The surface that the binder covers on riboflavin synthase from Gammaproteobacteria is built around a leucine-rich helix. Loops beside it offer more nonpolar side chains, a few charges and exposed backbone. The binder is a 66-residue minibinder whose two helices lie across this surface.

Target sequence: MFTGIIQKVGKIENITPKQGDVRLTIHTADWDLSDVALGDSICVNGVCLTAVELHTKAFVADVSSETLQMTILGDAVVGTRVNLEKALRLSDRLGGHIVSGHVDGVGHVTERYQEARSWRFVIREPKELARYIAPKGSITINGVSLTVNSVNDDQFDVNIVPHTLQCTTMNDLEVGTAVNLEIDLLARYLEKLLTSSDNSDYGVSKDLLQKSGFWK

Starting binder: NPEEEWRKIFEELLEEANELYDEFQEKFDEGVETKGLSPEEAEEYFEELMEEFQRELARIVKERLQ

Computed backbone of the complex, before any changes:
């Protein structure tokens, strides 16, 4: 579980093919990994990955072929900068919103412009995600928790303050750039509640809510 | 228009869900800070509060659809 509050911008240092999967080495610079154990989860551009090796200034994670197909990690190259967040420890304060680290789709930047001291980014989402994206709702873009400002057809926009631009990869995004999107788990859960009362899958939906839970 | 009506209901409920989540978050943070919870106790408290949140949200949705 994650919050979408980025802790470090890392860099892909090595990509090694592994029978359809890849093994990523991610350079972490001065990010303290002493509280990370092998098998811990680290969110990389919104993708939950398992640390299989830990080094002083890097970690190694395996990325499945499915994850490569469904996320922008499939297009990553050596030198690609990535947003990093350690898995939430419940002894810490919560922040942002609930982020699973499961990418729901890939969107594209259609506009970027400055608005006072902040920057506005307009994103075109896949059609199937539109129903979950609403004004004042949360969205995760490349692992960054952001508030939806407005929605127009298949596009939404976010306002990004200077601190977020400086501390994440958001400032690297240009018109045409692909981004990982994770919809708000509250929006998905809310849809399941609404659908359960009006749908023939009512019994299945109840079982799914109990077992999958949006906190797992 | 049914689709516009559904969309409005969804957006209103999502706003209520976010407000309810903010209350959950504040309650959890206060509990961790004031109760001196161990990591295991904090995990149990989180699960307890999350179950309460889910029950309350389900109740709100049910009432809105009636």
């Amino acid at each position: 579980m994650f919050t979408g509050i980025i802790q470090k911008v890392g860099k892909i240092e090595n990509i090694t093919p592994k029978q359809g999967d890849v093994r990523l080495t991610i350079h972490t610079a001065d990010w303290d990994l002493s509280d990370v154990a092998l098998g811990d989860s680290i969110c990389v551009n919104g993708v939950c990955l398992t640390a299989v090796e830990l080094h002083t200034k890097a970690f190694v994670a395996d990325v499945s072929s499915e994850t490569l197909q469904m996320t922008i990690l499939g297009d990553a190259v050596v030198g690609t900068r990535v947003n990093l967040e350690k898995a939430l420890r419940l002894s810490d304060r919560l922040g942002g919103h609930i982020v699973s680290g499961h990418v729901d789709g890939v969107g594209h930047v259609t506009e970027r412009y400055q608005e006072a001291r902040s920057w506005r980014f307009v994103i075109r989402e896949p059609k199937e995600l539109a129903r979950y994206i609403a004004p004042k709702g949360s969205i995760t873009i490349n692992g960054v928790s952001l508030t939806v400002n407005s929605v127009n057809d298949d596009q939404f926009d976010v306002n990004i303050v200077p601190h977020t631009l400086q501390c994440t990869t958001m400032n690297d995004l240009e018109v045409g750039t692909a981004v990982n999107l994770e919809i708000d788990l509250l929006a998905r859960y809310l849809e399941k509640l609404l659908t359960s009362s009006d749908n023939s899958d009512y019994g299945v939906s109840k079982d799914l809510l109990q077992k999958s839970g949006f906190w797992k | 228009n049914p689709e516009e009506e559904w969309r409005k209901i969804f957006e209103e409920l999502l706003e209520e869900a976010n407000e309810l989540y903010d209350e959950f978050q504040e309650k959890f943070d206060e509990g961790v800070e004031t109760k001196g919870l161990s990591p295991e106790e904090a995990e149990e408290y989180f699960e307890e509060l999350m179950e309460e949140f889910q029950r309350e949200l389900a109740r709100i949705v049910k009432e809105r659809l009636q």

All structures and outcomes here are computed predictions, and none has been tested by experiment. Each mutant is made from the working design, meaning the best binder so far, and is compared with it. Substitutions are always in the binder.

We begin with D29N, in helix 1. Binder D29 lies against target R93, forms a salt bridge with it, and hydrogen bonds to the backbone of target L94. The substitution is predicted to tighten the binder's hold on the target. Asparagine keeps the packing and the hydrogen bond but gives up the salt bridge, so a neutral amide may suit this spot beside the loop backbone better than a charge does. D29N enters the working design.

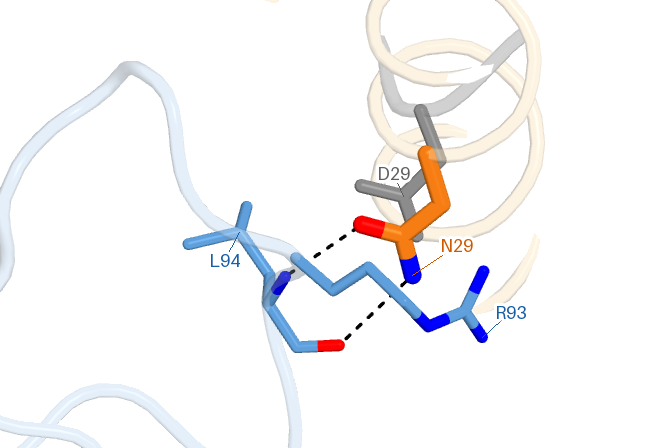
D29N beside target R93 and L94, with the old side chain in gray, the new one in orange and target residues in blue. Only one of the repeated predictions is pictured each time, with dashes for its possible hydrogen bonds; the text goes by what most predictions agree on, which may be fewer bonds.

Next is I9F+V32H+V61L. In helix 1, I9 grazes target L194 and V32 grazes target L90 and S91, while V61 in helix 2 rests on target L193 and L194. Predicted binding worsens sharply, and the mutant is dropped. F9 gains target L194, and H32 meets target S91 and the L90 backbone, but L61 retains only L193. Binder Q54 and L57 also lose contacts with the target helix, and binder R7 loses a hydrogen bond. Added bulk may disturb the seating of the helices, though no single substitution can be blamed.

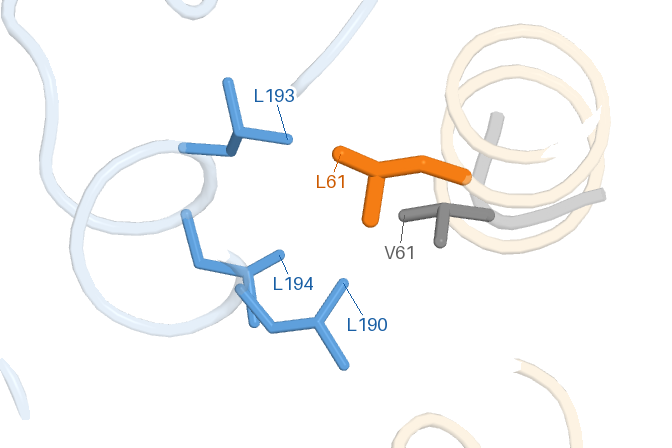
V61L with target L190, L193 and L194.

L65K changes a leucine near the end of helix 2 that touches target L194. The computed verdict is neutral, so the working design keeps its leucine. Lysine still touches L194 and adds hydrogen bonds to the backbone of target L193, L194 and S196. Such bonds must compete with water, which may explain why they bring no clear benefit.

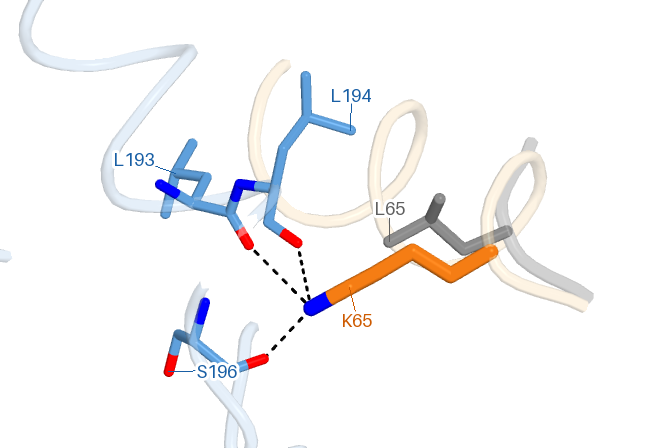
L65K with target L193, L194 and S196.

Y21H replaces a helix 1 tyrosine that sits against target I98 and L186. Modelled binding by this mutant trails that of the working design, and tyrosine stays. Histidine touches the same two residues, so the contacts alone do not explain the loss. In this setting, the smaller, more polar ring may cover them less well.

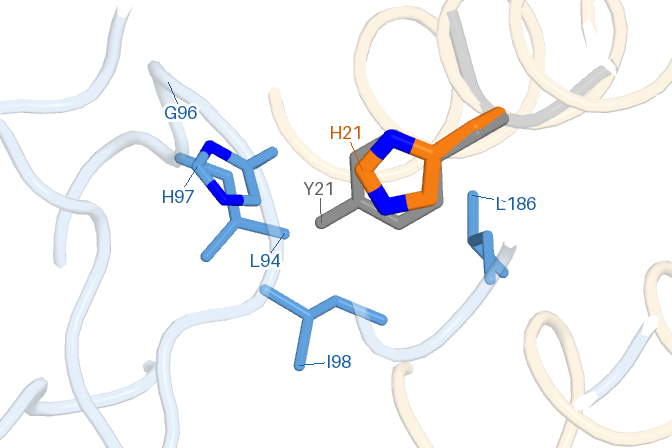
Y21H among target L94, H97, I98 and L186.

Now take Q25I+E44A+L57F. Binder Q25 touches target L94 and hydrogen bonds to the backbone of G95 and G96. Binder E44 has no steady partner, and L57 lies on target Y189 and L193. The combination leaves the predicted hold as it was and is not kept. F57 adds target L190, and binder E26 pairs with target R93. However, I25 cannot make the glutamine's hydrogen bonds, and binder F24 and V61 each lose a leucine contact. Gains and losses may cancel.

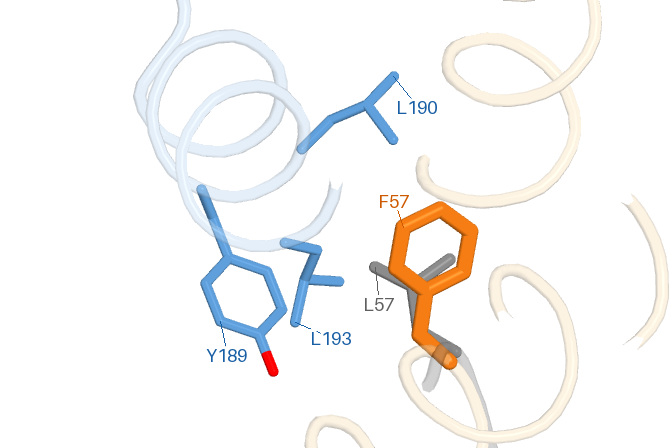
L57F with target Y189, L190 and L193.

Q54M alters a helix 2 glutamine that leans on target Y189. Predicted binding holds steady, and the working design is unchanged. Methionine keeps that contact, hydrogen bonds to Y189 through its own backbone, and reaches target S205 and L209. A flexible nonpolar chain seems compatible with this patch, but wider contact alone brings no clear advantage.

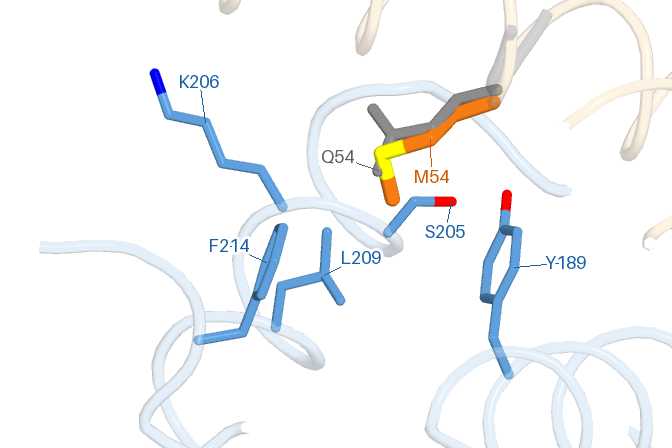
Q54M near target Y189, S205 and L209.

Consider F10Y+A17I+F53N. In helix 1, F10 lies across target A187, L190, E191 and L194, and A17 brushes target L186, which F53 contacts from helix 2. The computed verdict is a large loss, and none of the three is kept. The binder shifts position: Y10 leaves target E191 and L194 for Y132 and A134, and binder E15 loses its salt bridge to target K136. I17 meets target L186, but N53 hardly reaches it. Polar groups probably fit this greasy face poorly, though we cannot separate the three effects.

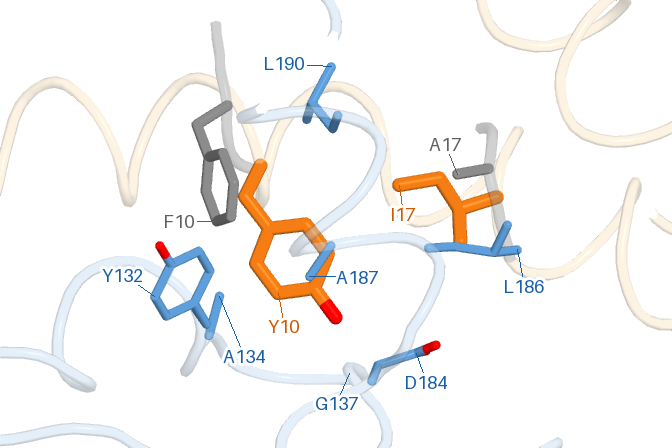
F10Y and A17I with target Y132, A134, L186, A187 and L190.

In W6Y+Q25I+Q54M, two familiar substitutions join a change to W6, which lies on target L194. The two glutamines contact the target's L94 loop and Y189, as before. Predicted binding surpasses that of the working design, and all three substitutions are carried forward. Y6 touches target L194 and T195, I25 stays on L94, and M54 spreads across target Y189, S205, K206, L209 and W215. It is tempting to credit W6Y, the only newcomer, but it is not tested alone. The benefit may come from the three settling together.

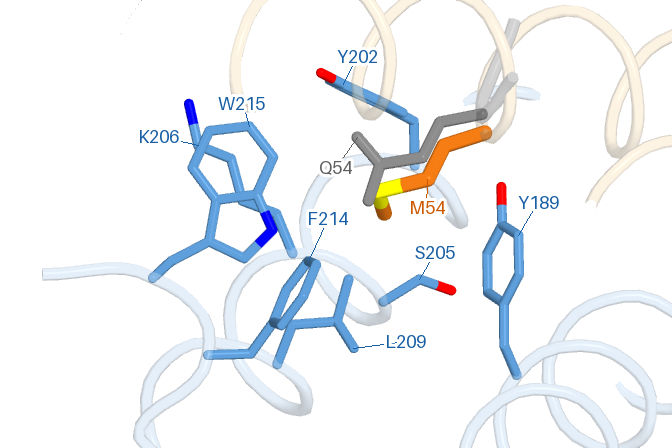
Q54M among target Y189, S205, K206, L209 and W215.

N18H+L57F+L65K involves both helices. N18, in helix 1, makes only glancing contact with target K136, G137, D184 and L186. Binder L57 still lies on target Y189 and L193, and binder L65 on target L194. The modelled hold tightens, and this mutant becomes the working design. H18 hydrogen bonds to target D184 and rests against L186, F57 adds target L190, and K65 bonds to the backbone of target L193 and S196. Histidine's polar ring plausibly suits a spot where an acid adjoins a leucine, but the gain belongs to the set.

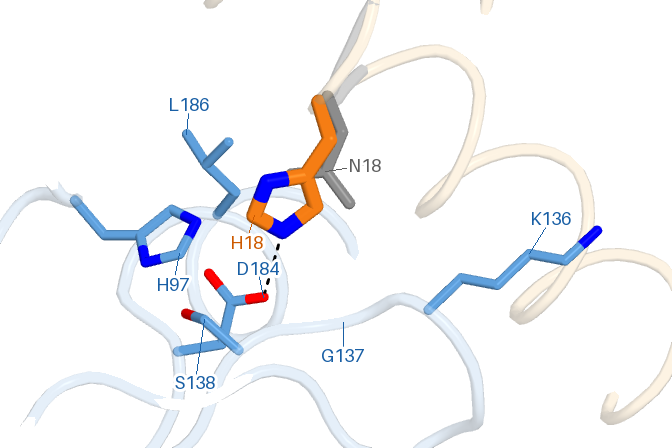
N18H near target K136, G137, D184 and L186.

In K35Y+P39Q+E47G, neither K35 in the binder's loop nor P39 in helix 2 has a lasting target contact, while E47 lies against target W215. Predicted binding holds, and the mutant is set aside. Y35 finds no partner, Q39 hydrogen bonds to the backbone of target L90 and S91, and G47 nearly loses W215. The new bonds may offset the lost packing, or both may matter little.

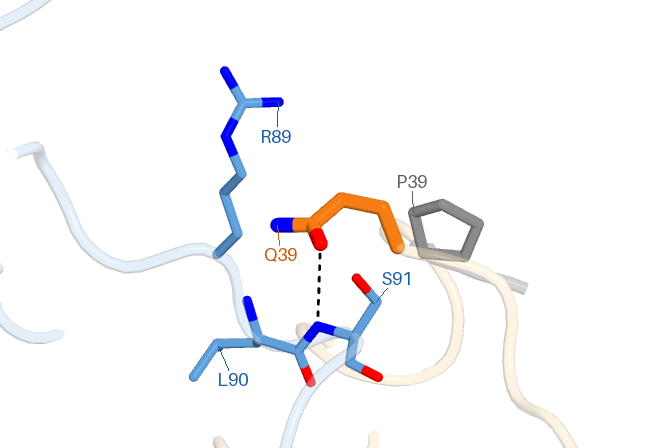
P39Q beside target R89, L90 and S91.

F10Q+E43R+E47L changes the phenylalanine on the target's leucine-rich helix, along with two helix 2 glutamates that touch target L90 and W215, respectively. The computed verdict is a heavy loss, so the working design stands. R43 keeps target L90, and L47 covers target F214 and W215. Q10, however, abandons target A187, L190, E191 and L194 for A134 and the R131 backbone. Both mutants that make position 10 more polar fare very badly, which suggests a need for a nonpolar ring, although neither isolates the change.

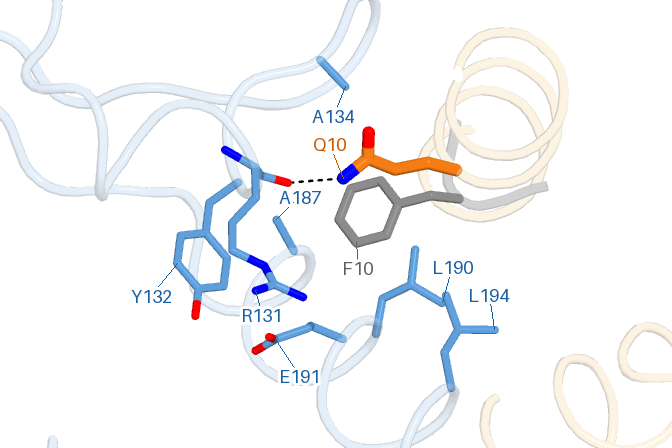
F10Q with target R131, A134, A187, L190, E191 and L194.

E43A shortens the glutamate that leans on target L90. Modelled binding resembles that of the working design, which keeps E43. Alanine scarcely reaches L90, so this contact probably contributes little.

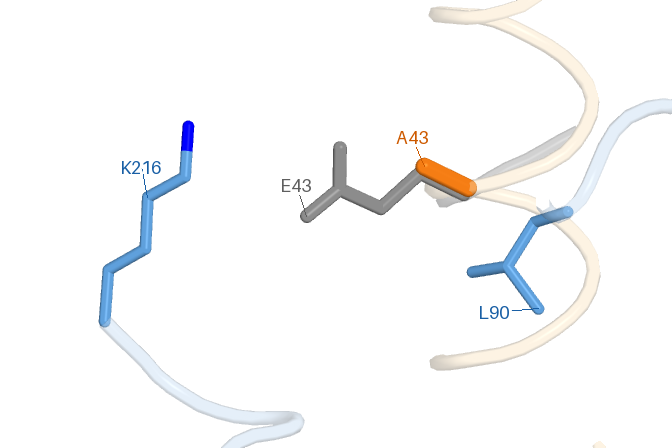
E43A near target L90 and K216.

P39Q now appears alone, replacing a proline with no steady partner. It leaves the predicted hold as it was and is not adopted. Glutamine hydrogen bonds to the backbone of target S91, while binder R55 loses contact with target Y202. A bond at the rim may be worth little more than the bond to water that it replaces.

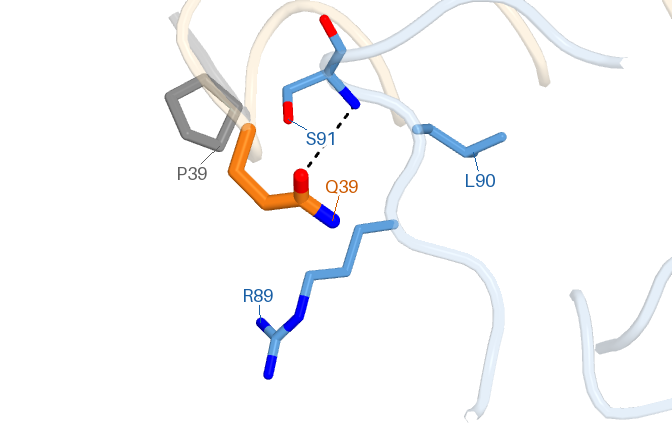
P39Q with target R89, L90 and S91.

Y21H+P39Q+E47G changes the same proline, the tyrosine on target I98 and L186, and the glutamate on target W215. Predicted binding holds, and the working design stays. H21 keeps both partners, Q39 touches target R89 and hydrogen bonds to L90 and S91, and G47 only skims target W215. Recall that Y21H alone is a predicted loss in an earlier design. The glutamine's bonds or the substitutions adopted since may compensate, so a substitution must be judged in its context.

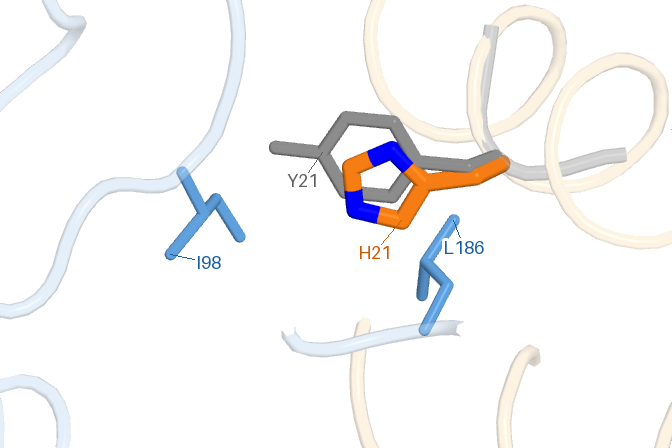
Y21H against target I98 and L186.

In L13N+F28L+E47G, the helix 1 residue L13 rests on target L190, F28 spans target L90 and L94, and E47 again touches target W215. The computed verdict is a loss, and the mutant is dropped. N13 sets a polar amide against L190, L28 reaches only L94, and binder F46 loses target L94. Since E47G also occurs in two neutral mutants, poorer nonpolar cover from positions 13 and 28 is the likelier cause.

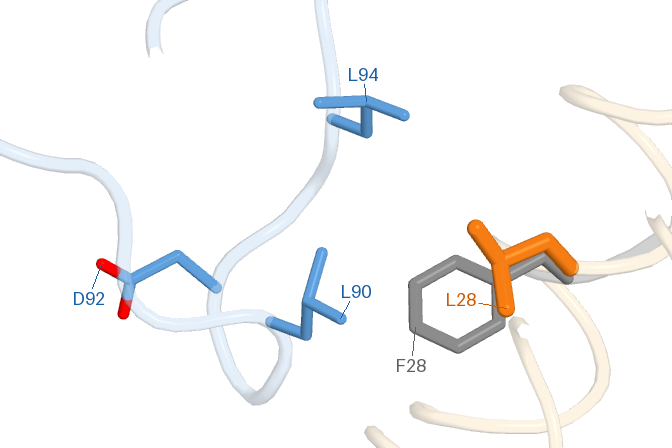
F28L with target L90, D92 and L94.

The best design is therefore W6Y+N18H+Q25I+D29N+Q54M+L57F+L65K. It is predicted to bind far better than the starting binder, and its interface is modelled with confidence.

Final binder: NPEEEYRKIFEELLEEAHELYDEFIEKFNEGVETKGLSPEEAEEYFEELMEEFMREFARIVKERKQ

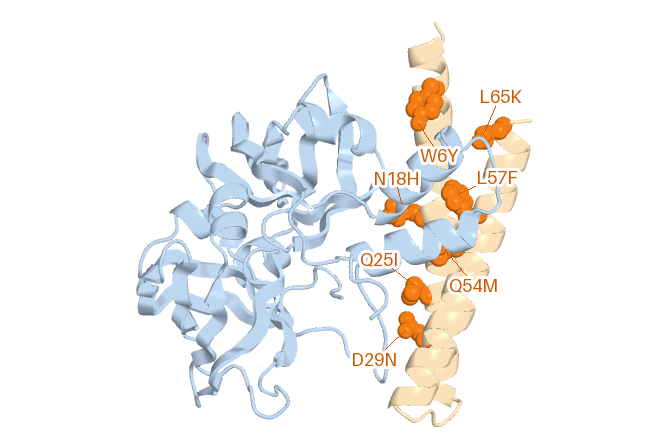
The whole final complex, with the target in pale blue, the binder in pale orange and the side chains that differ from the start as orange spheres.

The predictions favor, above all, nonpolar cover of the target helix from L186 to L194. Binder F10, L13, L14, F53, F57 and V61 supply it, flanked by the rings of Y6 and Y21. Binder I25, F28 and F46 cover a second patch at target L90 and L94, and the flexible M54 reaches from target Y189 to L209. The favored polar residues have specific partners: a neutral N29 for the target L94 backbone and, adopted as part of one set, H18 for target D184 and K65 for the backbone at the end of the target helix.

Binder positions 35, 39, 43 and 47 appear tolerant, and extra hydrogen bonds at the rim earn little alone. Judging from mutants with several substitutions, the changes to avoid are more polar side chains at binder positions 10, 13 and 53, a smaller one at 28, and added bulk at 9, 32 and 61 together.